# Tuning a minibinder against a Pseudogymnoascus PPPDE domain protein

The starting design was a helical minibinder of 81 residues, set mainly against loops of a PPPDE domain-containing protein from Pseudogymnoascus. All structures and effects on binding were computed, and none was measured.

Target sequence, possibly a single domain: MPRLYIAMYEAGTGNYEHWALCVDGDGDNAPTIFEVSGEHGTFAKSAVQDEPESRLLHKRNIAVGEVNERDMPELLKVIDDAKVDNETTEWNCQDYVIEILETLYEECIIDEDDEEFKRGMKKAKDKYFGPL

Starting binder: NSSLFNPANGGYSFSDKEAMAEIAKKLLDAARAEGEDIAPESFDAVGAKYKGELTPEQLAIYEAEKDSEEMRNIYELLRDR

The predicted pose of the binder on its target:
Amino acid sequence: MPRLYIAMYEAGTGNYEHWALCVDGDGDNAPTIFEVSGEHGTFAKSAVQDEPESRLLHKRNIAVGEVNERDMPELLKVIDDAKVDNETTEWNCQDYVIEILETLYEECIIDEDDEEFKRGMKKAKDKYFGPL
Amino acid sequence: NSSLFNPANGGYSFSDKEAMAEIAKKLLDAARAEGEDIAPESFDAVGAKYKGELTPEQLAIYEAEKDSEEMRNIYELLRDR
């Protein structure tokens, strides 16, 4: 069962942490890091197979559940279809990750009974920088 | 004016912070290879001494950001790990 987790990266004092959605690779294969990169107004999607911990500013991972391997095509479609909001000033990389995870949950790709998802989303939202 | 700081973005992109982190790590590695105990040495001192180790692209970023609070914070984070 591929696992999902949020990788969080240091942003320095007074800034928000960078987030990426990570999905386990098969066997010994590296996970895939899904994120937006760039600047406000020019954010672009990125998908790279690499260990999130190898990036210099890595701070922590938060587990957010798992998916069945048979649902991986649907998971990848949700991510591929995810919108990048370059018009809302406060929208950032954290919103990208949250919106994908909420869609995966709403569409039952993540099980409604997945307690690791519920706990992990709560932990992540406690660290969320965006407006209340 | 920092060439990387963008007020419309509220500051720095994560890619820019990663580039600054690579610079900071390279400077720290150079200092440590020379056998220097760099705690509590400042970014200003290490940068001034070891900026010759940077590629032309990294040096341009270093010169643009060497006085920024963000660059100093990244350096201190990596130094203290």

Binder helix 1 supplied much of the interface. Its Phe14 sat among target Tyr9, His18 and Leu57, its Glu18 formed a salt bridge with target Arg55, and its Ala21, Glu22 and Lys25 gathered around target Leu56. Binder Asn9, Ser13 and Asp16 lay by target Glu39. From helix 4, Leu77 touched target Glu10, while the binder's terminal Arg81 hydrogen-bonded to the backbone of target Leu56 and His58.

Each mutant was made from the current lead, the best design up to that point, and compared with it.

## 1. S13M

Binder Ser13, a loop residue resting against target Glu39, became methionine. Predicted affinity decreased sharply, and the starting design remained the current lead. The mutant could not be placed reliably on the target, so its contacts were unknown. One possibility is that this position had little room for a longer side chain.

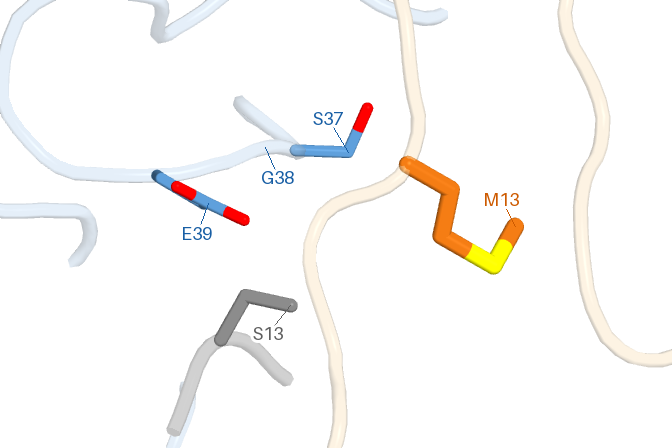
S13M laid onto the earlier pose by target Ser37, Gly38 and Glu39, with the old side chain gray, the new one orange and target residues blue. Throughout, dashed lines are the polar contacts of just the one model drawn; only those that persist from model to model count as bonds in the text.

## 2. N6H+E22W

Binder Asn6, in a loop that grazed target Glu39, became histidine, and Glu22, on helix 1 against target Leu56, became tryptophan. The pair ranked worse and was dropped.

In a shifted pose, His6 met target His40 and Glu90, while Trp22 stayed on target Leu56. New hydrogen bonds formed to target Ala11 and Thr13, but binder Asn9 lost its hydrogen bond to target Glu39, and binder Ser13 moved from that residue to target Gly38. The rearrangement may have cost more than it gained, though neither mutation could be blamed alone.

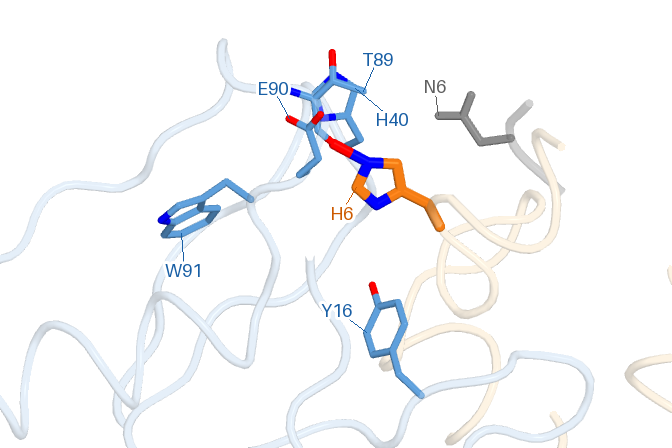
N6H, with the old binder laid onto the new pose, near target Tyr16, His40, Glu90 and Trp91.

## 3. K17L+L77W

Lys17 on binder helix 1, which only brushed target Ala11, Asn15, Tyr16 and Leu57, became leucine. Leu77 on helix 4, next to target Glu10, became tryptophan. Computed binding went up, and this mutant became the current lead.

Leu17 settled against target Ala11, and Trp77 reached target Leu57 and Lys59 as well as Glu10. Binder Ser13 lost its contact with target Glu39. Leucine plausibly suited the small nonpolar alanine better than lysine had, and the broad indole could cover more surface, but their contributions were not separated.

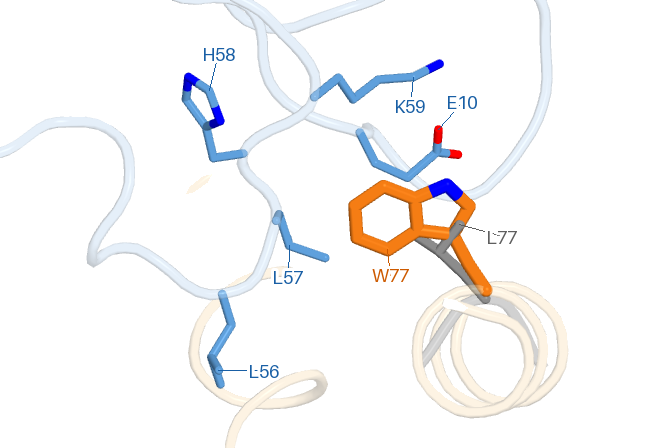
L77W with target Glu10, Leu56, Leu57, His58 and Lys59.

## 4. F14M

Methionine replaced binder Phe14, the helix 1 ring among target Tyr9, His18 and Leu57. The ranking hardly moved, and phenylalanine was retained. Met14 kept the same partners, suggesting that a flexible hydrophobic chain could stand in for the ring. The pose shifted, bringing binder Ala8 against target Tyr16 and letting binder Asn73 hydrogen-bond to the backbone of target Gly12.

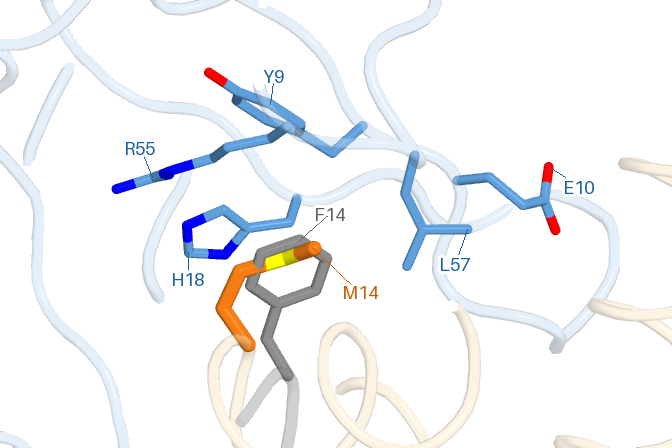
F14M among target Tyr9, Glu10, His18, Arg55 and Leu57.

## 5. S2P+I74L

Binder Ser2, a loop residue with no lasting target contact, became proline. Ile74 on helix 4, just within reach of target Gly12 and Leu57, became leucine. Predicted affinity was essentially unchanged, and neither mutation was kept. Pro2 remained free of the target, Leu74 leaned on target Leu57, and binder Asn9 gained contact with target Glu39. These additions apparently mattered little.

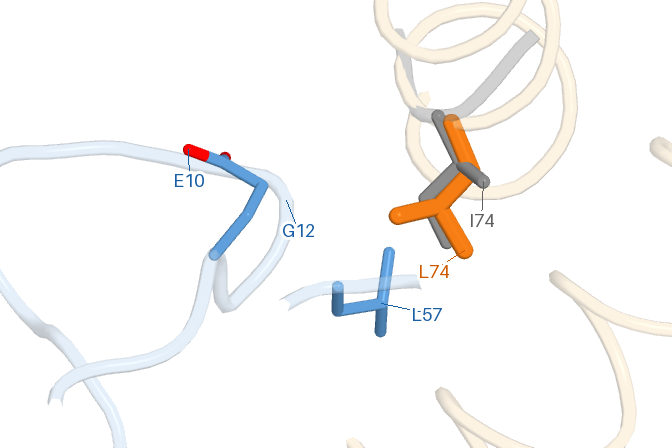
I74L beside target Glu10, Gly12 and Leu57.

## 6. L4F+F14M

Binder Leu4, a loop residue without a regular target partner, became phenylalanine, while Phe14, against target Tyr9, His18 and Leu57, again became methionine. Computed binding stayed about level, leaving the current lead in place.

Phe4 found no partner, and Met14 preserved the ring's contacts. The pose shifted so that binder Glu70 and Asn73 met target Gly12, with Asn73 bonding to its backbone. As in mutant 4, methionine seemed an adequate substitute with no advantage.

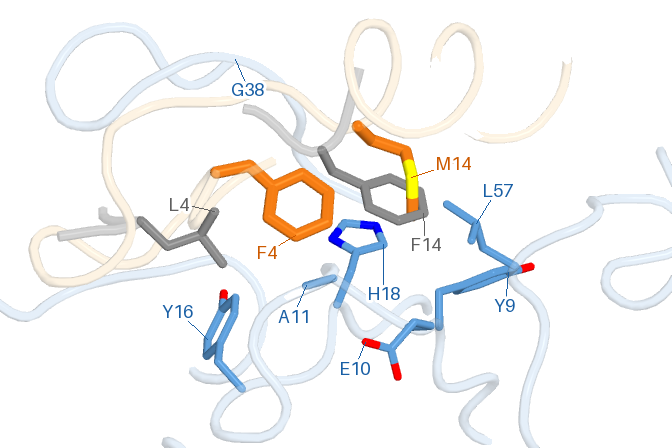
L4F+F14M, with target residues including Tyr9, Tyr16, His18 and Leu57.

## 7. A64L

Ala64 on binder helix 3, which had no persistent contact with the target, became leucine. This mutation was predicted to improve binding and joined K17L+L77W in the current lead.

Leu64 did not engage the target either. On helix 4, however, Asn73 now touched target Gly12 and hydrogen-bonded to its backbone, and Ile74 rested on target Leu57. The larger side chain may have helped position helix 4 from within the binder. Similar contacts had appeared in mutants 4 to 6 without benefit, so they did not fully explain the gain.

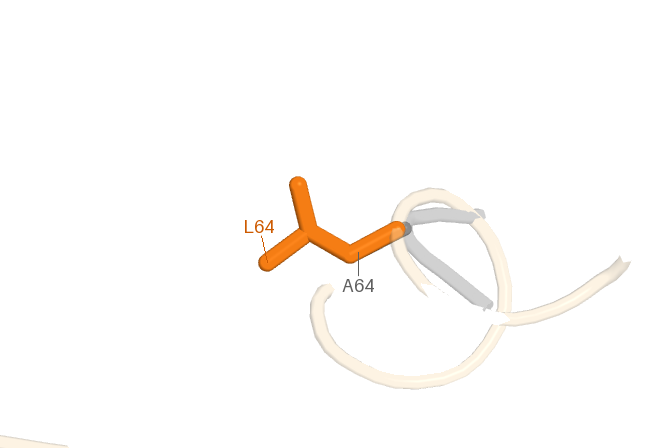
A64L, with no target residue near enough to draw.

## 8. I38V

Binder Ile38, in a loop away from the interface, was shortened to valine. The mutant ranked about the same and was set aside. Val38 also stayed clear of the target, so this small trim probably went unfelt at the interface.

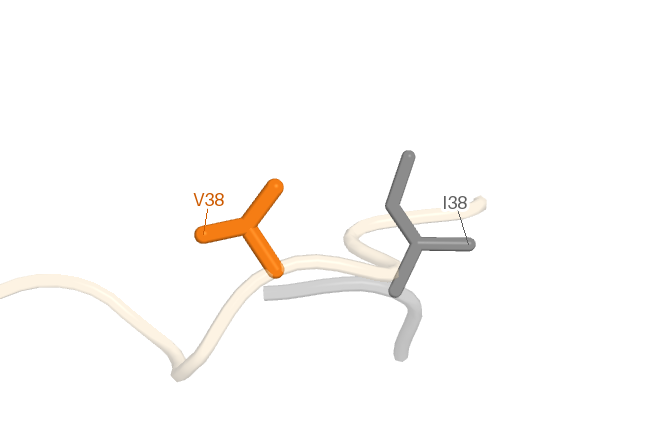
I38V, with no target residue within drawing range.

## 9. E70M

Glu70 on binder helix 4, lying against target Thr13, became methionine. Predicted affinity increased, and E70M was carried forward. The pose shifted, with Met70 now lying on target Gly12. Glycine leaves the backbone exposed, and a flexible, uncharged side chain may have covered it more easily than a carboxylate, which is costly to remove from water.

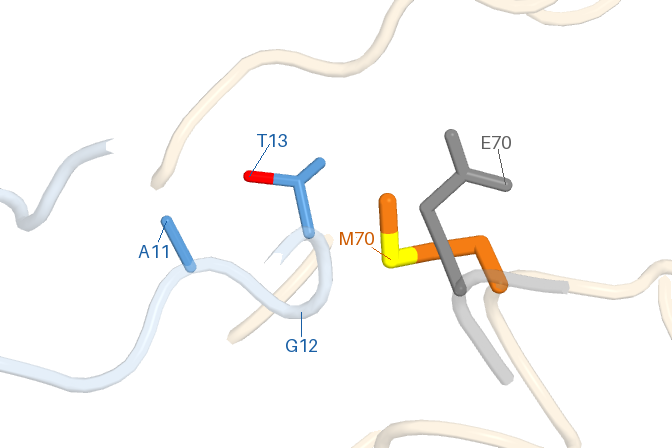
E70M by target Ala11, Gly12 and Thr13.

## 10. S2P+S13D

Two binder loop residues changed: Ser2, still without a stable partner, became proline, and Ser13, now against target Gly38, became aspartate. Computed binding went down steeply, and the pair was discarded.

No dependable pose emerged. S2P had been tolerated in mutant 5, making S13D the likelier cause, although it was not tested alone. Methionine and aspartate are both larger than serine, so crowding would fit both results at this position. Repulsion from target Glu39 could have added to the aspartate's cost.

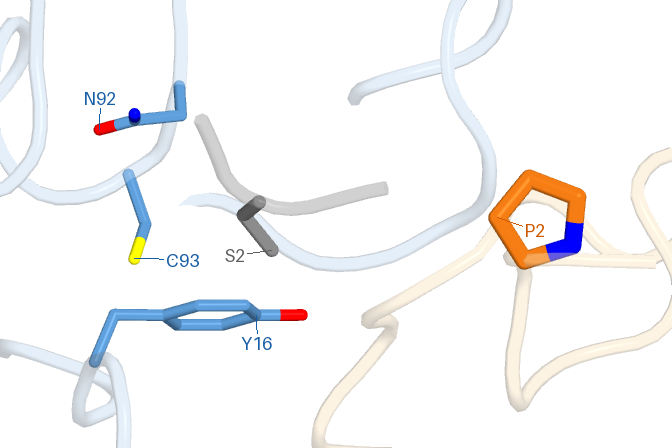
S2P laid onto the earlier pose, with target Tyr16, Asn92 and Cys93.

## 11. L78F

Leu78 on binder helix 4, in contact with target Leu56, became phenylalanine. The mutant ranked far worse, so leucine stayed.

Phe78 still touched target Leu56, but the pose moved and binder Ile74 lost target Leu57. Binder Ser13 gained contact with target Glu39, including a hydrogen bond from its own backbone. The rigid ring may have wedged helix 4 out of its favored position.

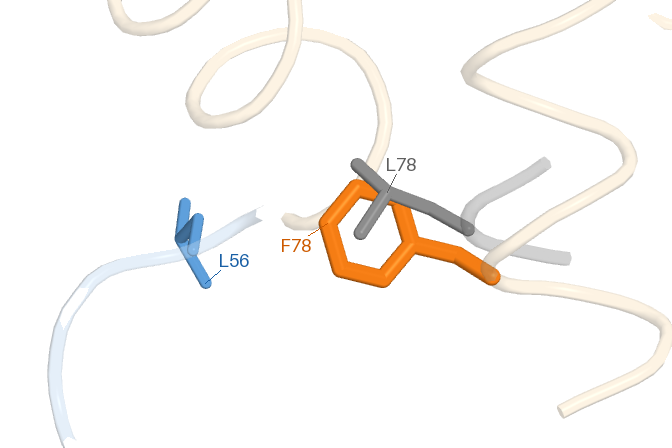
L78F next to target Leu56.

## 12. N6L

Binder Asn6, whose loop position by now had no consistent target contact, became leucine. No appreciable change in binding was predicted, and the mutation was not adopted. Leu6 found no partner either, presumably leaving its nonpolar surface unused.

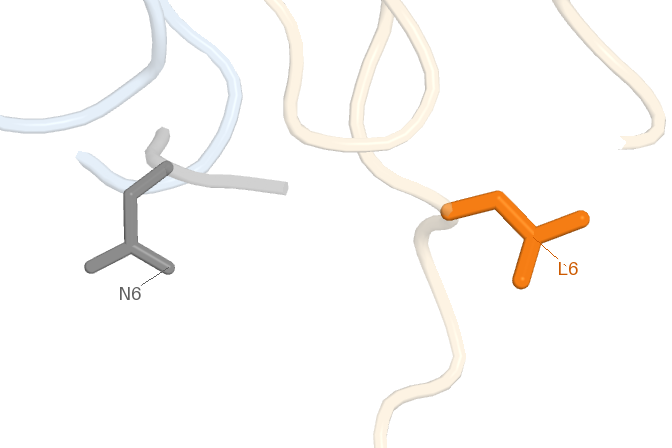
N6L, with the old binder laid onto the new pose and no target residue close enough to show.

## 13. L4S

Binder Leu4, still unengaged in its loop, became a small, polar serine. Predicted affinity held about steady, and the current lead stood. The pose shifted, but Ser4 formed no lasting contact, suggesting that the interface did not rely on a hydrophobic residue here.

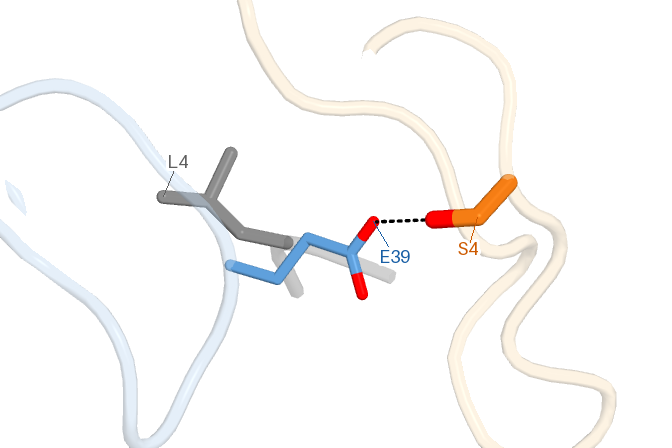
L4S, with the old binder laid onto the new pose and target Glu39 shown.

## 14. F5R

Arginine replaced binder Phe5, another loop residue lacking a firm target contact. The mutant ranked about level with the current lead and was not kept. Arg5 only skimmed target Glu90, probably too loosely for the opposite charges to help.

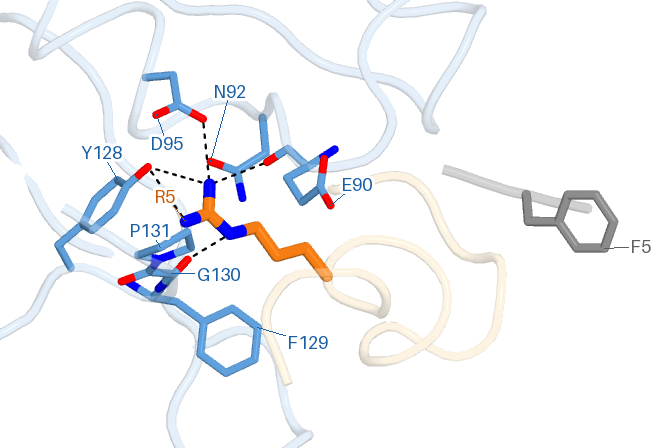
F5R, with the old binder laid onto the new pose, near target residues including Glu90, Asn92 and Asp95.

## 15. L4P

Binder Leu4, with no settled target partner, was changed to proline. Computed binding was roughly unaffected, and leucine remained. Pro4 also stayed off the target. Tolerance of phenylalanine, serine and backbone-restricting proline suggested that this loop position contributed little.

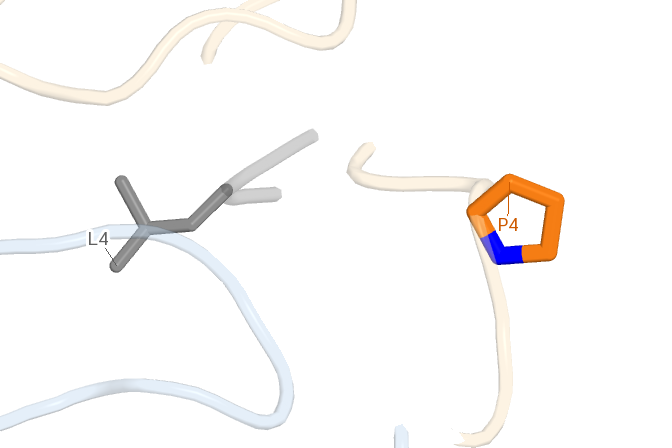
L4P, with the old binder laid onto the new pose and no target residue near enough to draw.

## 16. F14Y

Binder Phe14, on helix 1 among target Tyr9, His18 and Leu57, became tyrosine. The mutation was predicted to impair binding and was rejected.

Tyr14 kept the same neighbors in a shifted pose, so the contacts alone did not explain the loss. Since methionine had been tolerated, the site likely preferred a nonpolar side chain, and the added hydroxyl may have lacked room or a hydrogen-bond partner.

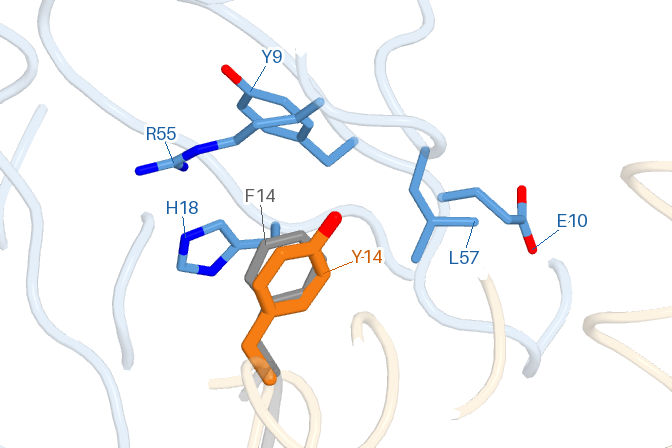
F14Y among target Tyr9, Glu10, His18, Arg55 and Leu57.

## The final design and what the predictions favored

The best design was mutant 9, carrying K17L+A64L+E70M+L77W. It ranked far better than the start, and its interface was predicted with confidence.

Final binder: NSSLFNPANGGYSFSDLEAMAEIAKKLLDAARAEGEDIAPESFDAVGAKYKGELTPEQLAIYELEKDSEMMRNIYEWLRDR

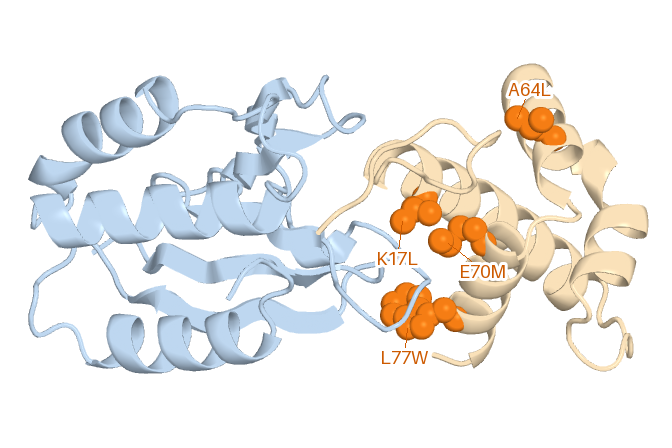
The final complex, with the target pale blue, the binder pale orange and side chains that differ from the start as orange spheres.

The predictions favored largely nonpolar coverage of two target stretches, Glu10 to Gly12 and Arg55 to Lys59. On binder helix 1, this meant phenylalanine or methionine at position 14 and leucine at 17. Binder Glu18 paired with target Arg55, while binder Ala21, Glu22 and Lys25 lined target Leu56. On helix 4, it meant methionine at 70 over target Gly12, isoleucine or leucine at 74, a broad tryptophan at 77 (tested only together with Leu17) and leucine at 78. Binder Asn73 and Arg81 added hydrogen bonds to the target backbone, and binder Leu64 appeared to help indirectly.

Changes at binder positions 4, 5 and 38 offered little. The predictions favored keeping a small serine at binder position 13, and avoiding a hydroxyl on the ring at 14, a phenyl ring at 78 and the combination N6H+E22W.